Biochemist: The target is a fungal HMA domain-containing protein, and the starting design is an antibody Fv.

Target: MSEQPSQFKFEVAMSCSGCSGAVERALKKQEGVTNVEISLESQTVLVSAIAPATFEVVKEKIAKTGKEIKKSEIVDQVA

Starting design: VH: QVQLQESGPGLVKPSQTLSLTCTVSGYSSTGMVLYNWIRQHPGKGLEWIGYISSSGNTLYNPSLKSRVTISRDTSKNQFSLKLSSVTAADTAVYYCARDDPKDFYWGQGTLVTVSS VL: DVVMTQSPLSLPVTLGQPASISCRSSQSDYGYDLHELFEWFQQRPGQSPRLLIYGASNRASGVPDRFSGSGSGTDFTLKISRVEAEDVGVYYCYQEGDYLSTFGQGTKLEIK

Backbone model:
Amino acid sequence: MSEQPSQFKFEVAMSCSGCSGAVERALKKQEGVTNVEISLESQTVLVSAIAPATFEVVKEKIAKTGKEIKKSEIVDQVA
Amino acid sequence: QVQLQESGPGLVKPSQTLSLTCTVSGYSSTGMVLYNWIRQHPGKGLEWIGYISSSGNTLYNPSLKSRVTISRDTSKNQFSLKLSSVTAADTAVYYCARDDPKDFYWGQGTLVTVSS
Amino acid sequence: DVVMTQSPLSLPVTLGQPASISCRSSQSDYGYDLHELFEWFQQRPGQSPRLLIYGASNRASGVPDRFSGSGSGTDFTLKISRVEAEDVGVYYCYQEGDYLSTFGQGTKLEIK
């Protein structure tokens, strides 16, 4: 059975589909990332992740793309 | 074993739309993957066409301009390529491929000839 | 647009000798190191390509240890320590870490 993923939300300065594509491909290489939802219109990146991909690991991976992270948060699983 | 199989017509007339489907079988990835289309013109190298990710995001080679559409049917484990307004310059072997975090799986390739 | 430039484009090698193929990306404006998102593929005559090296330096499953990759930034190298007859084919570099995913032009390795 799959581990229940955590969700991390980032507001990231992305001006084009190439910028969002670079973010997605960087996150693909991070072990534990299972899903990435990106909106250029709202400049948001929603990451679903299991161990070993922690919030700080994912945040750092996004930062290494050179895109500015304006906000970041862990999304509570209570919904 | 992950296996990819291209299917579609081998002969397409100029100005028509080239349409191919890739059927993916074997183990599903636990991580994110990219579903790629890549082509190889006769006697030439590999040219990346574009992908659709497991999250549904698409990215296309700008040299093909807006002639490319890549889509997925997750219920059938398939993804598809449509390339509109083809010319003889689009004659190539077309590959589908799944780009995993630590692996990269290729189909066998299918030759598509664009000819009157 | 990103261009991956391979050198040499044609590589005749005597059996048992080493071979080296270089690949350079034309774009590095973001400061992002491509090595995590850099691959080498081999295409033997009449076959589909296969993955040799991922993440610039990691051998894919089933790839002999005479193949090795190195590099960082935008400059990468594939080496074959002792070329064998089965190594004939075309070798492609590929990057997926910059704006677009792109292949190099290919290097044709032949036995001389």

Numbering is sequential along each chain, with H: marking heavy-chain residues, L: light-chain residues and no prefix the target's. How does the antibody sit?

Structural biologist: All structures and binding effects here are computed rather than measured, so they may be mistaken. The antibody straddles a helix bearing E24, R25, K28 and K29. H:M32 lies between that helix and the V33–V36 stretch, while H:S53 and H:N57 hydrogen-bond to E24. Acidic residues meet the lysines: H:D99 pairs with K28, L:E39 and L:E96 with K29, and L:E36 with K61 and K64.

Biochemist: Taking that as the reference, how would you classify H:M32Y/H:D100G: enhancing, neutral or detrimental for predicted affinity?

Structural biologist: Enhancing. In CDR-H1, H:Y32 keeps methionine's contacts with E24, K28 and V33–V36, adding a hydrogen bond to E24 and a backbone pairing with V33. H:G100 gives up a backbone bond to K28. A ring tipped with a hydroxyl plausibly suits this partly polar surface, though the changes come together. This becomes the reference.

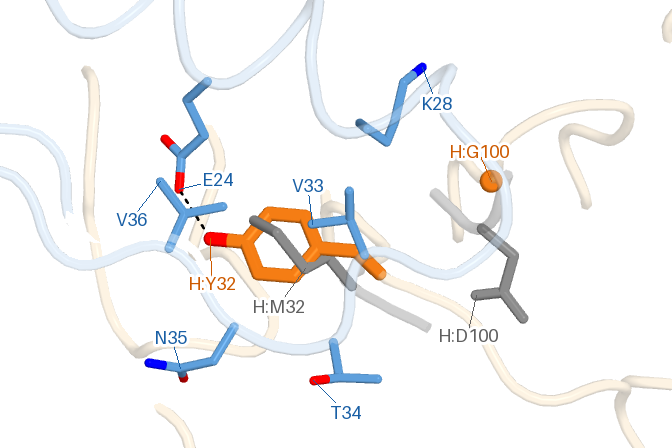
H:M32Y/H:D100G by E24, K28 and V33–V36, with old side chains gray, new ones orange and target residues blue. Only one of the repeated predictions is pictured each time, with dashes for its possible hydrogen bonds; the text goes by what most predictions agree on, which may be fewer bonds.

Biochemist: Suppose someone swaps in L:Y32F/L:L37Y/L:S101D. Is that an upgrade?

Structural biologist: No, the prediction is a wash. L:F32 reaches T65, L:Y37 trades A26 for R25, and L:D101 forms a salt bridge with R25. However, H:Y51 and H:S53 lose hydrogen bonds to the helix, perhaps cancelling those gains. The reference stays.

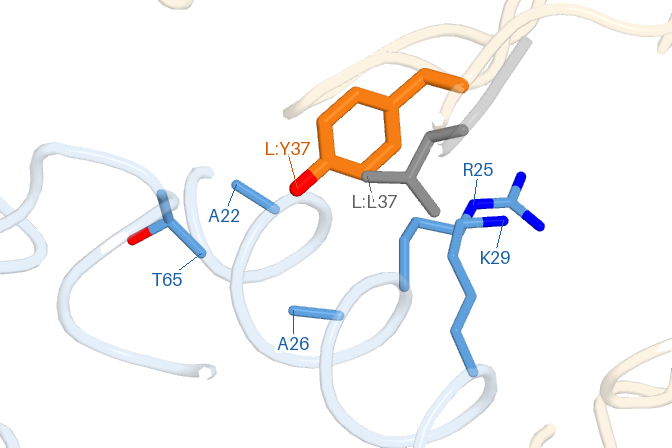
L:L37Y near R25, A26 and K29.

Biochemist: True or false: H:T30R/H:P101A/L:G31Y/L:L37F is predicted to bind less tightly than the reference.

Structural biologist: False; more tightly. Previously unengaged positions join in: H:R30 bonds to the E3 backbone and rests against I50, and L:Y31 meets T65. H:A101 keeps proline's contact with K29, and L:F37 keeps leucine's with A26 and K29. The wider footprint may explain the gain, and the whole set carries forward.

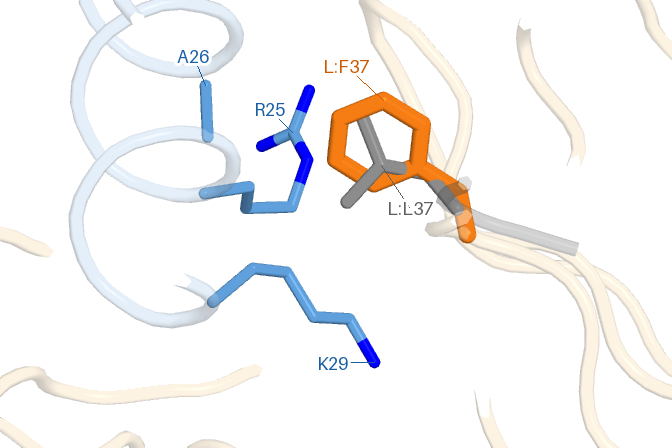
L:L37F beside R25, A26 and K29.

Biochemist: Where does H:R30T/H:S53N/L:Y31F/L:Y32K fall?

Structural biologist: Neutral, as modelled. H:T30 loses E3 and I50, while L:F31 spreads from T65 onto A22, A26 and K64. H:N53 preserves serine's bond to E24, although H:N57 loses its own, and L:K32 finds no lasting partner. Losses and gains seem to balance, so nothing is kept.

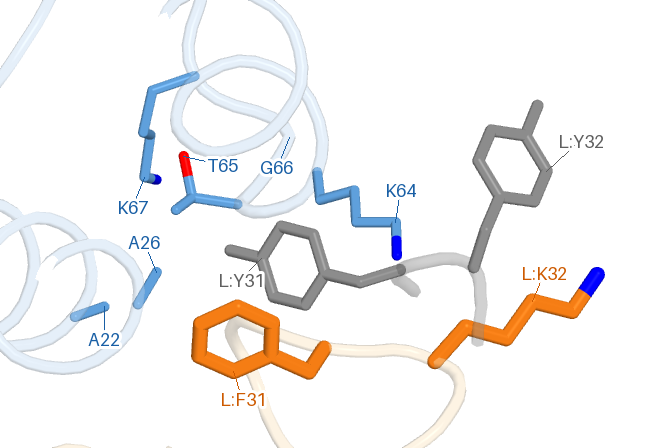
L:Y31F/L:Y32K near A22, A26, K64 and T65.

Biochemist: Would H:N57P/L:E36P be an upgrade?

Structural biologist: No, a large predicted downgrade. H:N57 in CDR-H2 loses its hydrogen bond to E24, and L:E36 in CDR-L1 loses both its K61 salt bridge and its backbone bond to K29. Proline lacks a polar side chain and a backbone NH, and may also distort either loop.

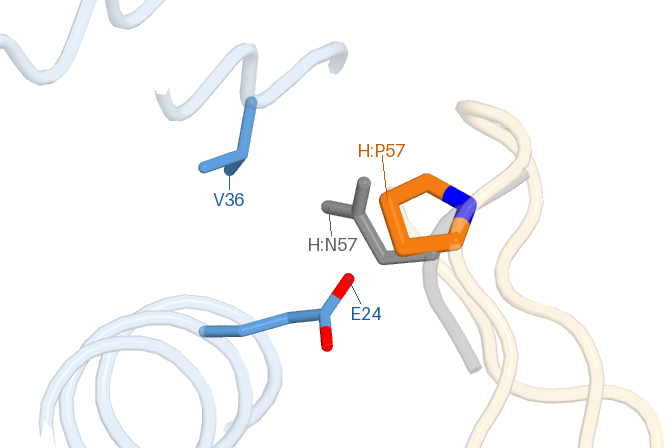
H:N57P near E24 and V36.

Biochemist: True or false: H:R30E/L:D98F weakens predicted binding.

Structural biologist: False; it is roughly equal. H:E30 lets go of E3 and I50, and L:F98 loses a backbone bond to R25. Backbone-mediated bonds appear elsewhere, from H:N57 to V36 and H:A101 to K29. The lost contacts look replaceable, but the reference is unchanged.

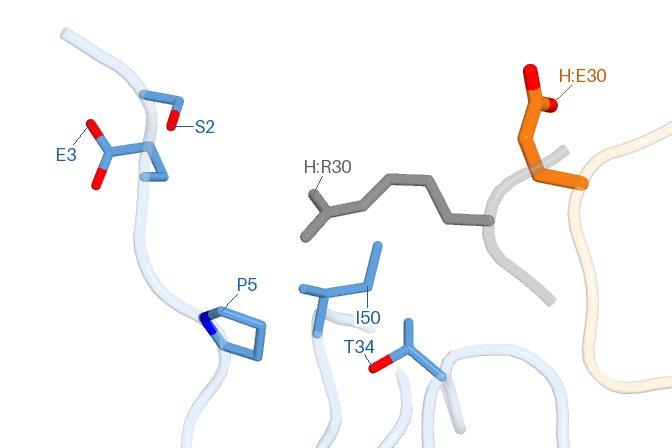
H:R30E near E3, P5 and I50.

Biochemist: How do you classify H:Y32R/L:G97D?

Structural biologist: Strongly detrimental in the prediction, which yields no reliable placement of the antibody, so new contacts cannot be read. The change removes H:Y32 from its broad seat between helix and strand, and adds a side chain to a CDR-L3 glycine beside R25. Either could be responsible.

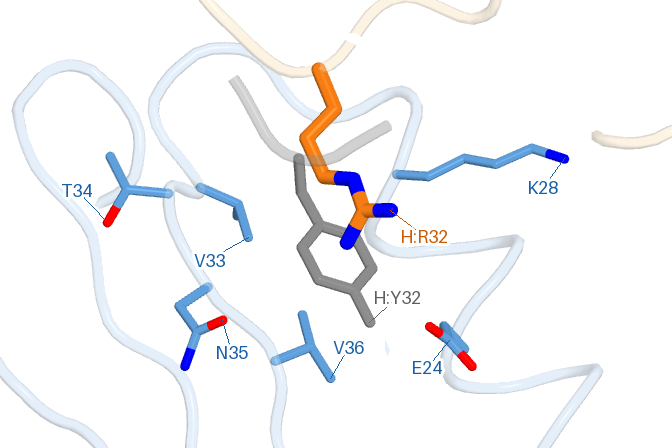
H:Y32R with E24, K28 and V33–V36.

Biochemist: Suppose we take H:V33Y/H:L34Y/L:Y32K. An upgrade?

Structural biologist: Yes, a predicted upgrade. Like leucine, H:Y34 lies against E24, R25 and K28, but it also hydrogen-bonds to E24 and the R25 backbone. L:F37 gains R25 as H:Y51 loses its hold on the helix. H:Y33 and L:K32 only graze the target, so H:Y34 is the likeliest contributor, though it is not isolated. All three enter the reference.

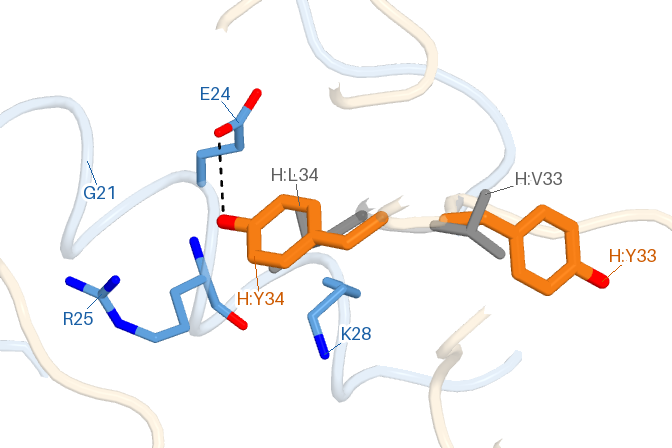
H:V33Y/H:L34Y by E24, R25 and K28.

Biochemist: True or false: H:N57Y/L:F37M should bind less tightly than this new reference.

Structural biologist: False; the computed binding is about level. H:Y57 exchanges the E24 hydrogen bond for packing there and a bond to the I38 backbone. L:M37 loses A26 but still covers R25 and K29, whose long aliphatic stems probably accept either hydrophobic side chain. Neither change is kept.

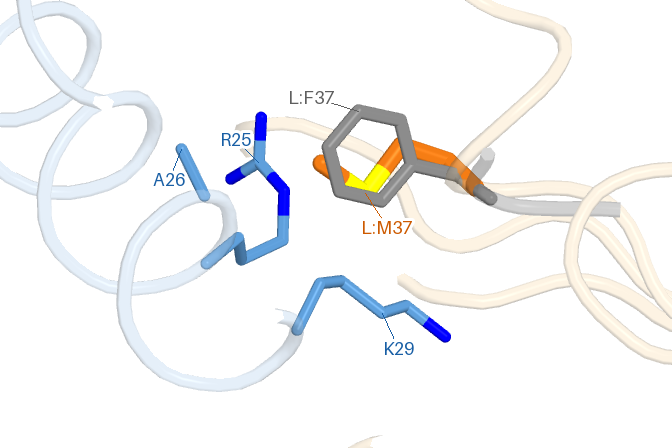
L:F37M beside R25, A26 and K29.

Biochemist: Enhancing, neutral or detrimental for H:Y32E/L:Y31H/L:D33E/L:D98G?

Structural biologist: Heavily detrimental, by prediction. H:E32 retains V33 but loses the rest of tyrosine's footprint and puts a negative charge beside E24. L:G98 swaps the R25 salt bridge that L:D98 makes in this reference for a backbone bond. L:H31 meets A26, and L:E33 only brushes K64. Repulsion and lost packing at H:32 are the likeliest causes.

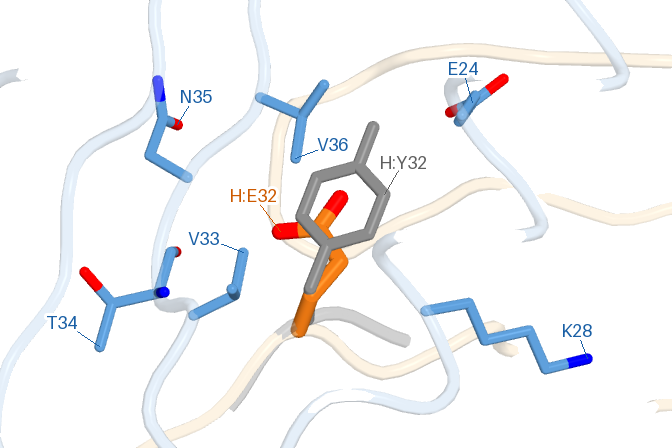
H:Y32E by E24, K28 and V33–V36.

Biochemist: Would swapping in L:Y31D/L:F37R/L:E96T improve things?

Structural biologist: No, the modelled binding falls sharply. L:R37 loses A26 and K29 and brings its positive charge close to R25. L:T96 still touches R25 but cannot make glutamate's salt bridges to K28 and K29. L:D31 makes no stable contact, and H:Y34 loses its E24 bond. Adding a base while removing an acid probably suits this basic patch poorly.

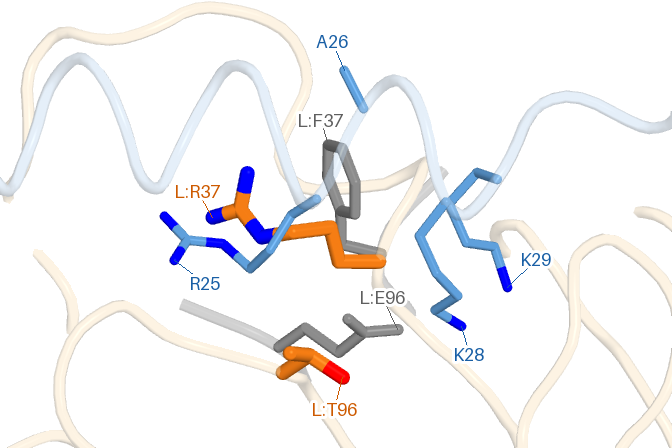
L:F37R/L:E96T facing R25, A26, K28 and K29.

Biochemist: True or false: H:Y32R/H:Y34S/L:D33H/L:F37I lowers predicted affinity.

Structural biologist: True, by a wide margin. H:R32 reaches K28, N35 and the T34 backbone but loses E24, V33 and V36. Little H:S34 holds only K28, and L:I37 comes away from the helix. L:H33 gains a bond to the K64 backbone and H:Y51 regains R25, apparently too little to replace the aromatic rings.

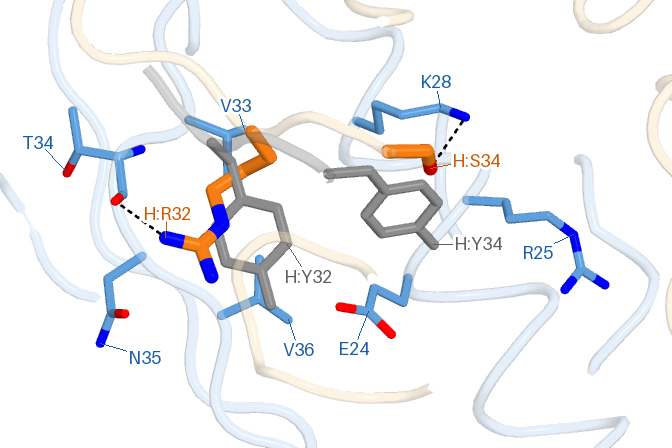
H:Y32R/H:Y34S near E24, R25, K28 and V33–V36.

Biochemist: What class is H:Y32F/H:Y34L/H:S53N/L:Y31G?

Structural biologist: Detrimental for predicted binding. H:F32 keeps most of the packing and the V33 backbone pairing, but has no hydroxyl for E24. H:L34 loses its hydrogen bonds and touches only K28. H:N53 still bonds to E24, while L:G31 gives up faint contacts. This suggests the tyrosine hydroxyls matter, and the surviving ring may be why the drop is smaller than in the previous step.

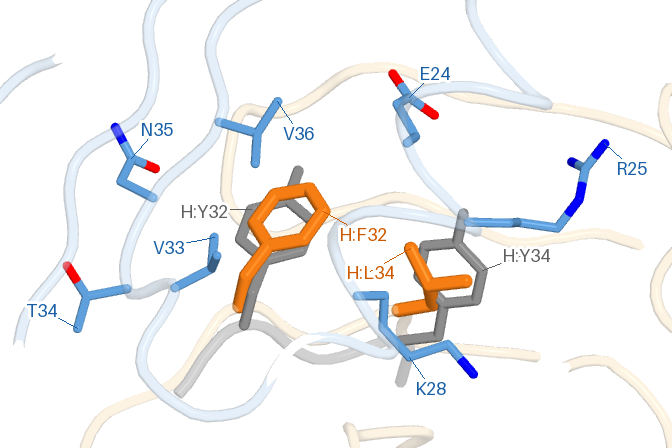
H:Y32F/H:Y34L near E24, R25, K28 and V33–V36.

Biochemist: Suppose the change is H:N57Y/H:D99N. An upgrade?

Structural biologist: No, more of a wash in the model. H:Y57 again leans on E24 and bonds to the I38 backbone. H:N99 in CDR-H3 forfeits the K28 salt bridge, which seems dispensable, perhaps because L:E96 also pairs with that lysine. The reference stands.

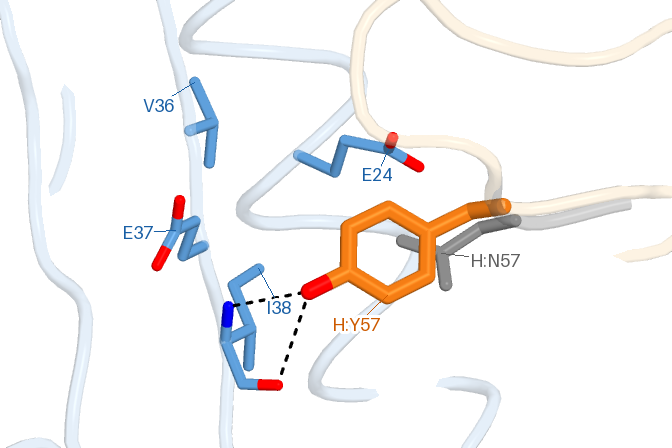
H:N57Y beside E24 and V36–I38.

Biochemist: True or false: H:Y34R/H:Y51D/H:D99L/L:D98E is expected to bind less tightly.

Structural biologist: True, much less tightly. H:R34 forms a salt bridge with E24 but loses tyrosine's hold on R25. H:L99 touches K28 without pairing charges, L:E98 leaves R25 for A22, and H:D51 does not engage. H:N57 also loses its E24 bond. Arginine may fit badly so near R25 and K28, but the blame cannot be divided.

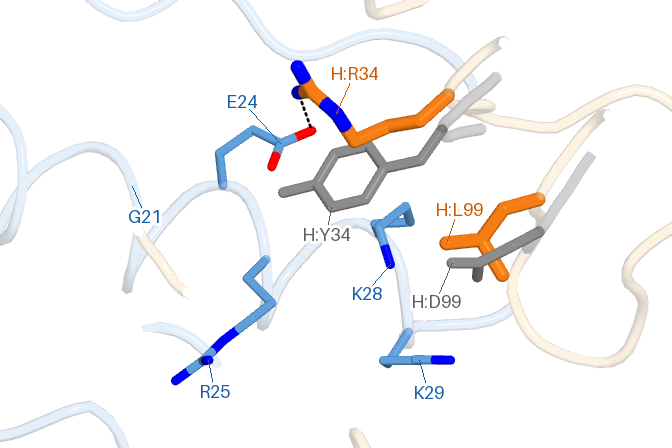
H:Y34R/H:D99L near E24, R25, K28 and K29.

Biochemist: And how would you classify H:A101T/L:E96W?

Structural biologist: Severely detrimental, as computed. H:T101 keeps much the same contacts as alanine with K28, K29 and E31. L:W96 lies across R25, K28 and K29, but its position's salt bridges to the lysines vanish, as does the one from L:E39 to K29. As with threonine at L:96, I infer that packing does not replace the charge.

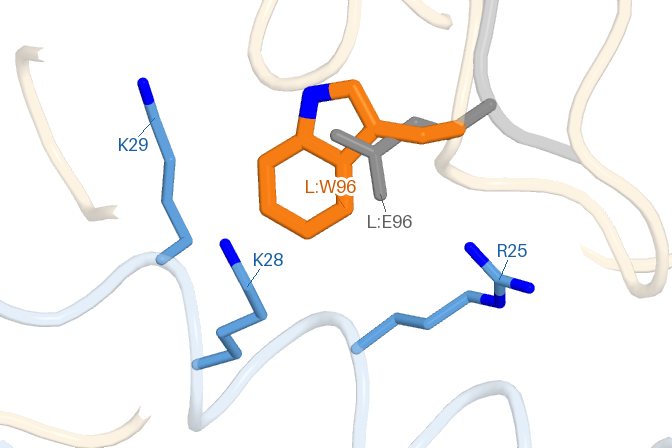
L:E96W against R25, K28 and K29.

Biochemist: Which design is best overall?

Structural biologist: The reference from step eight, which carries H:T30R/H:M32Y/H:V33Y/H:L34Y/H:D100G/H:P101A and L:G31Y/L:Y32K/L:L37F. It is predicted to bind far better than the start, with a confidently modelled interface.

Final design: VH: QVQLQESGPGLVKPSQTLSLTCTVSGYSSRGYYYYNWIRQHPGKGLEWIGYISSSGNTLYNPSLKSRVTISRDTSKNQFSLKLSSVTAADTAVYYCARDGAKDFYWGQGTLVTVSS VL: DVVMTQSPLSLPVTLGQPASISCRSSQSDYYKDLHEFFEWFQQRPGQSPRLLIYGASNRASGVPDRFSGSGSGTDFTLKISRVEAEDVGVYYCYQEGDYLSTFGQGTKLEIK

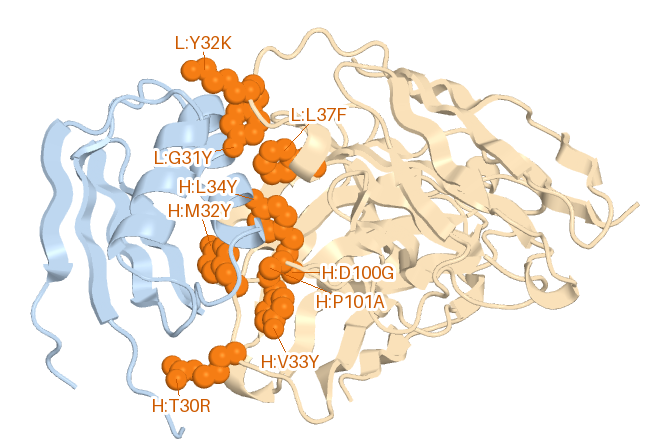
The whole final complex, with the target pale blue, the antibody pale orange and side chains that differ from the start as orange spheres.

Biochemist: So what does this target want from a binder?

Structural biologist: The predictions favor gripping the E24–K29 helix and the neighboring V33–V36 stretch, with the caveat that every step combines changes. H:32 and H:34 appear to carry the heavy-chain side, preferring tyrosines whose rings cover the surface while their hydroxyls bond to E24. H:S53 and H:S55 add polar contacts with E24 and N35.

On the light-chain side, the predictions favor an acid at L:96 facing K28 and K29, supported by L:E39, and a hydrophobic residue such as phenylalanine or methionine at L:37. There is more freedom at H:30, at H:57, which accepts tyrosine, and at H:99, which accepts asparagine.

The changes to avoid are those accompanying the large predicted losses: charged residues at H:32, serine or arginine at H:34, arginine at L:37, removal of the L:96 acid, and prolines placed together at H:57 and L:36.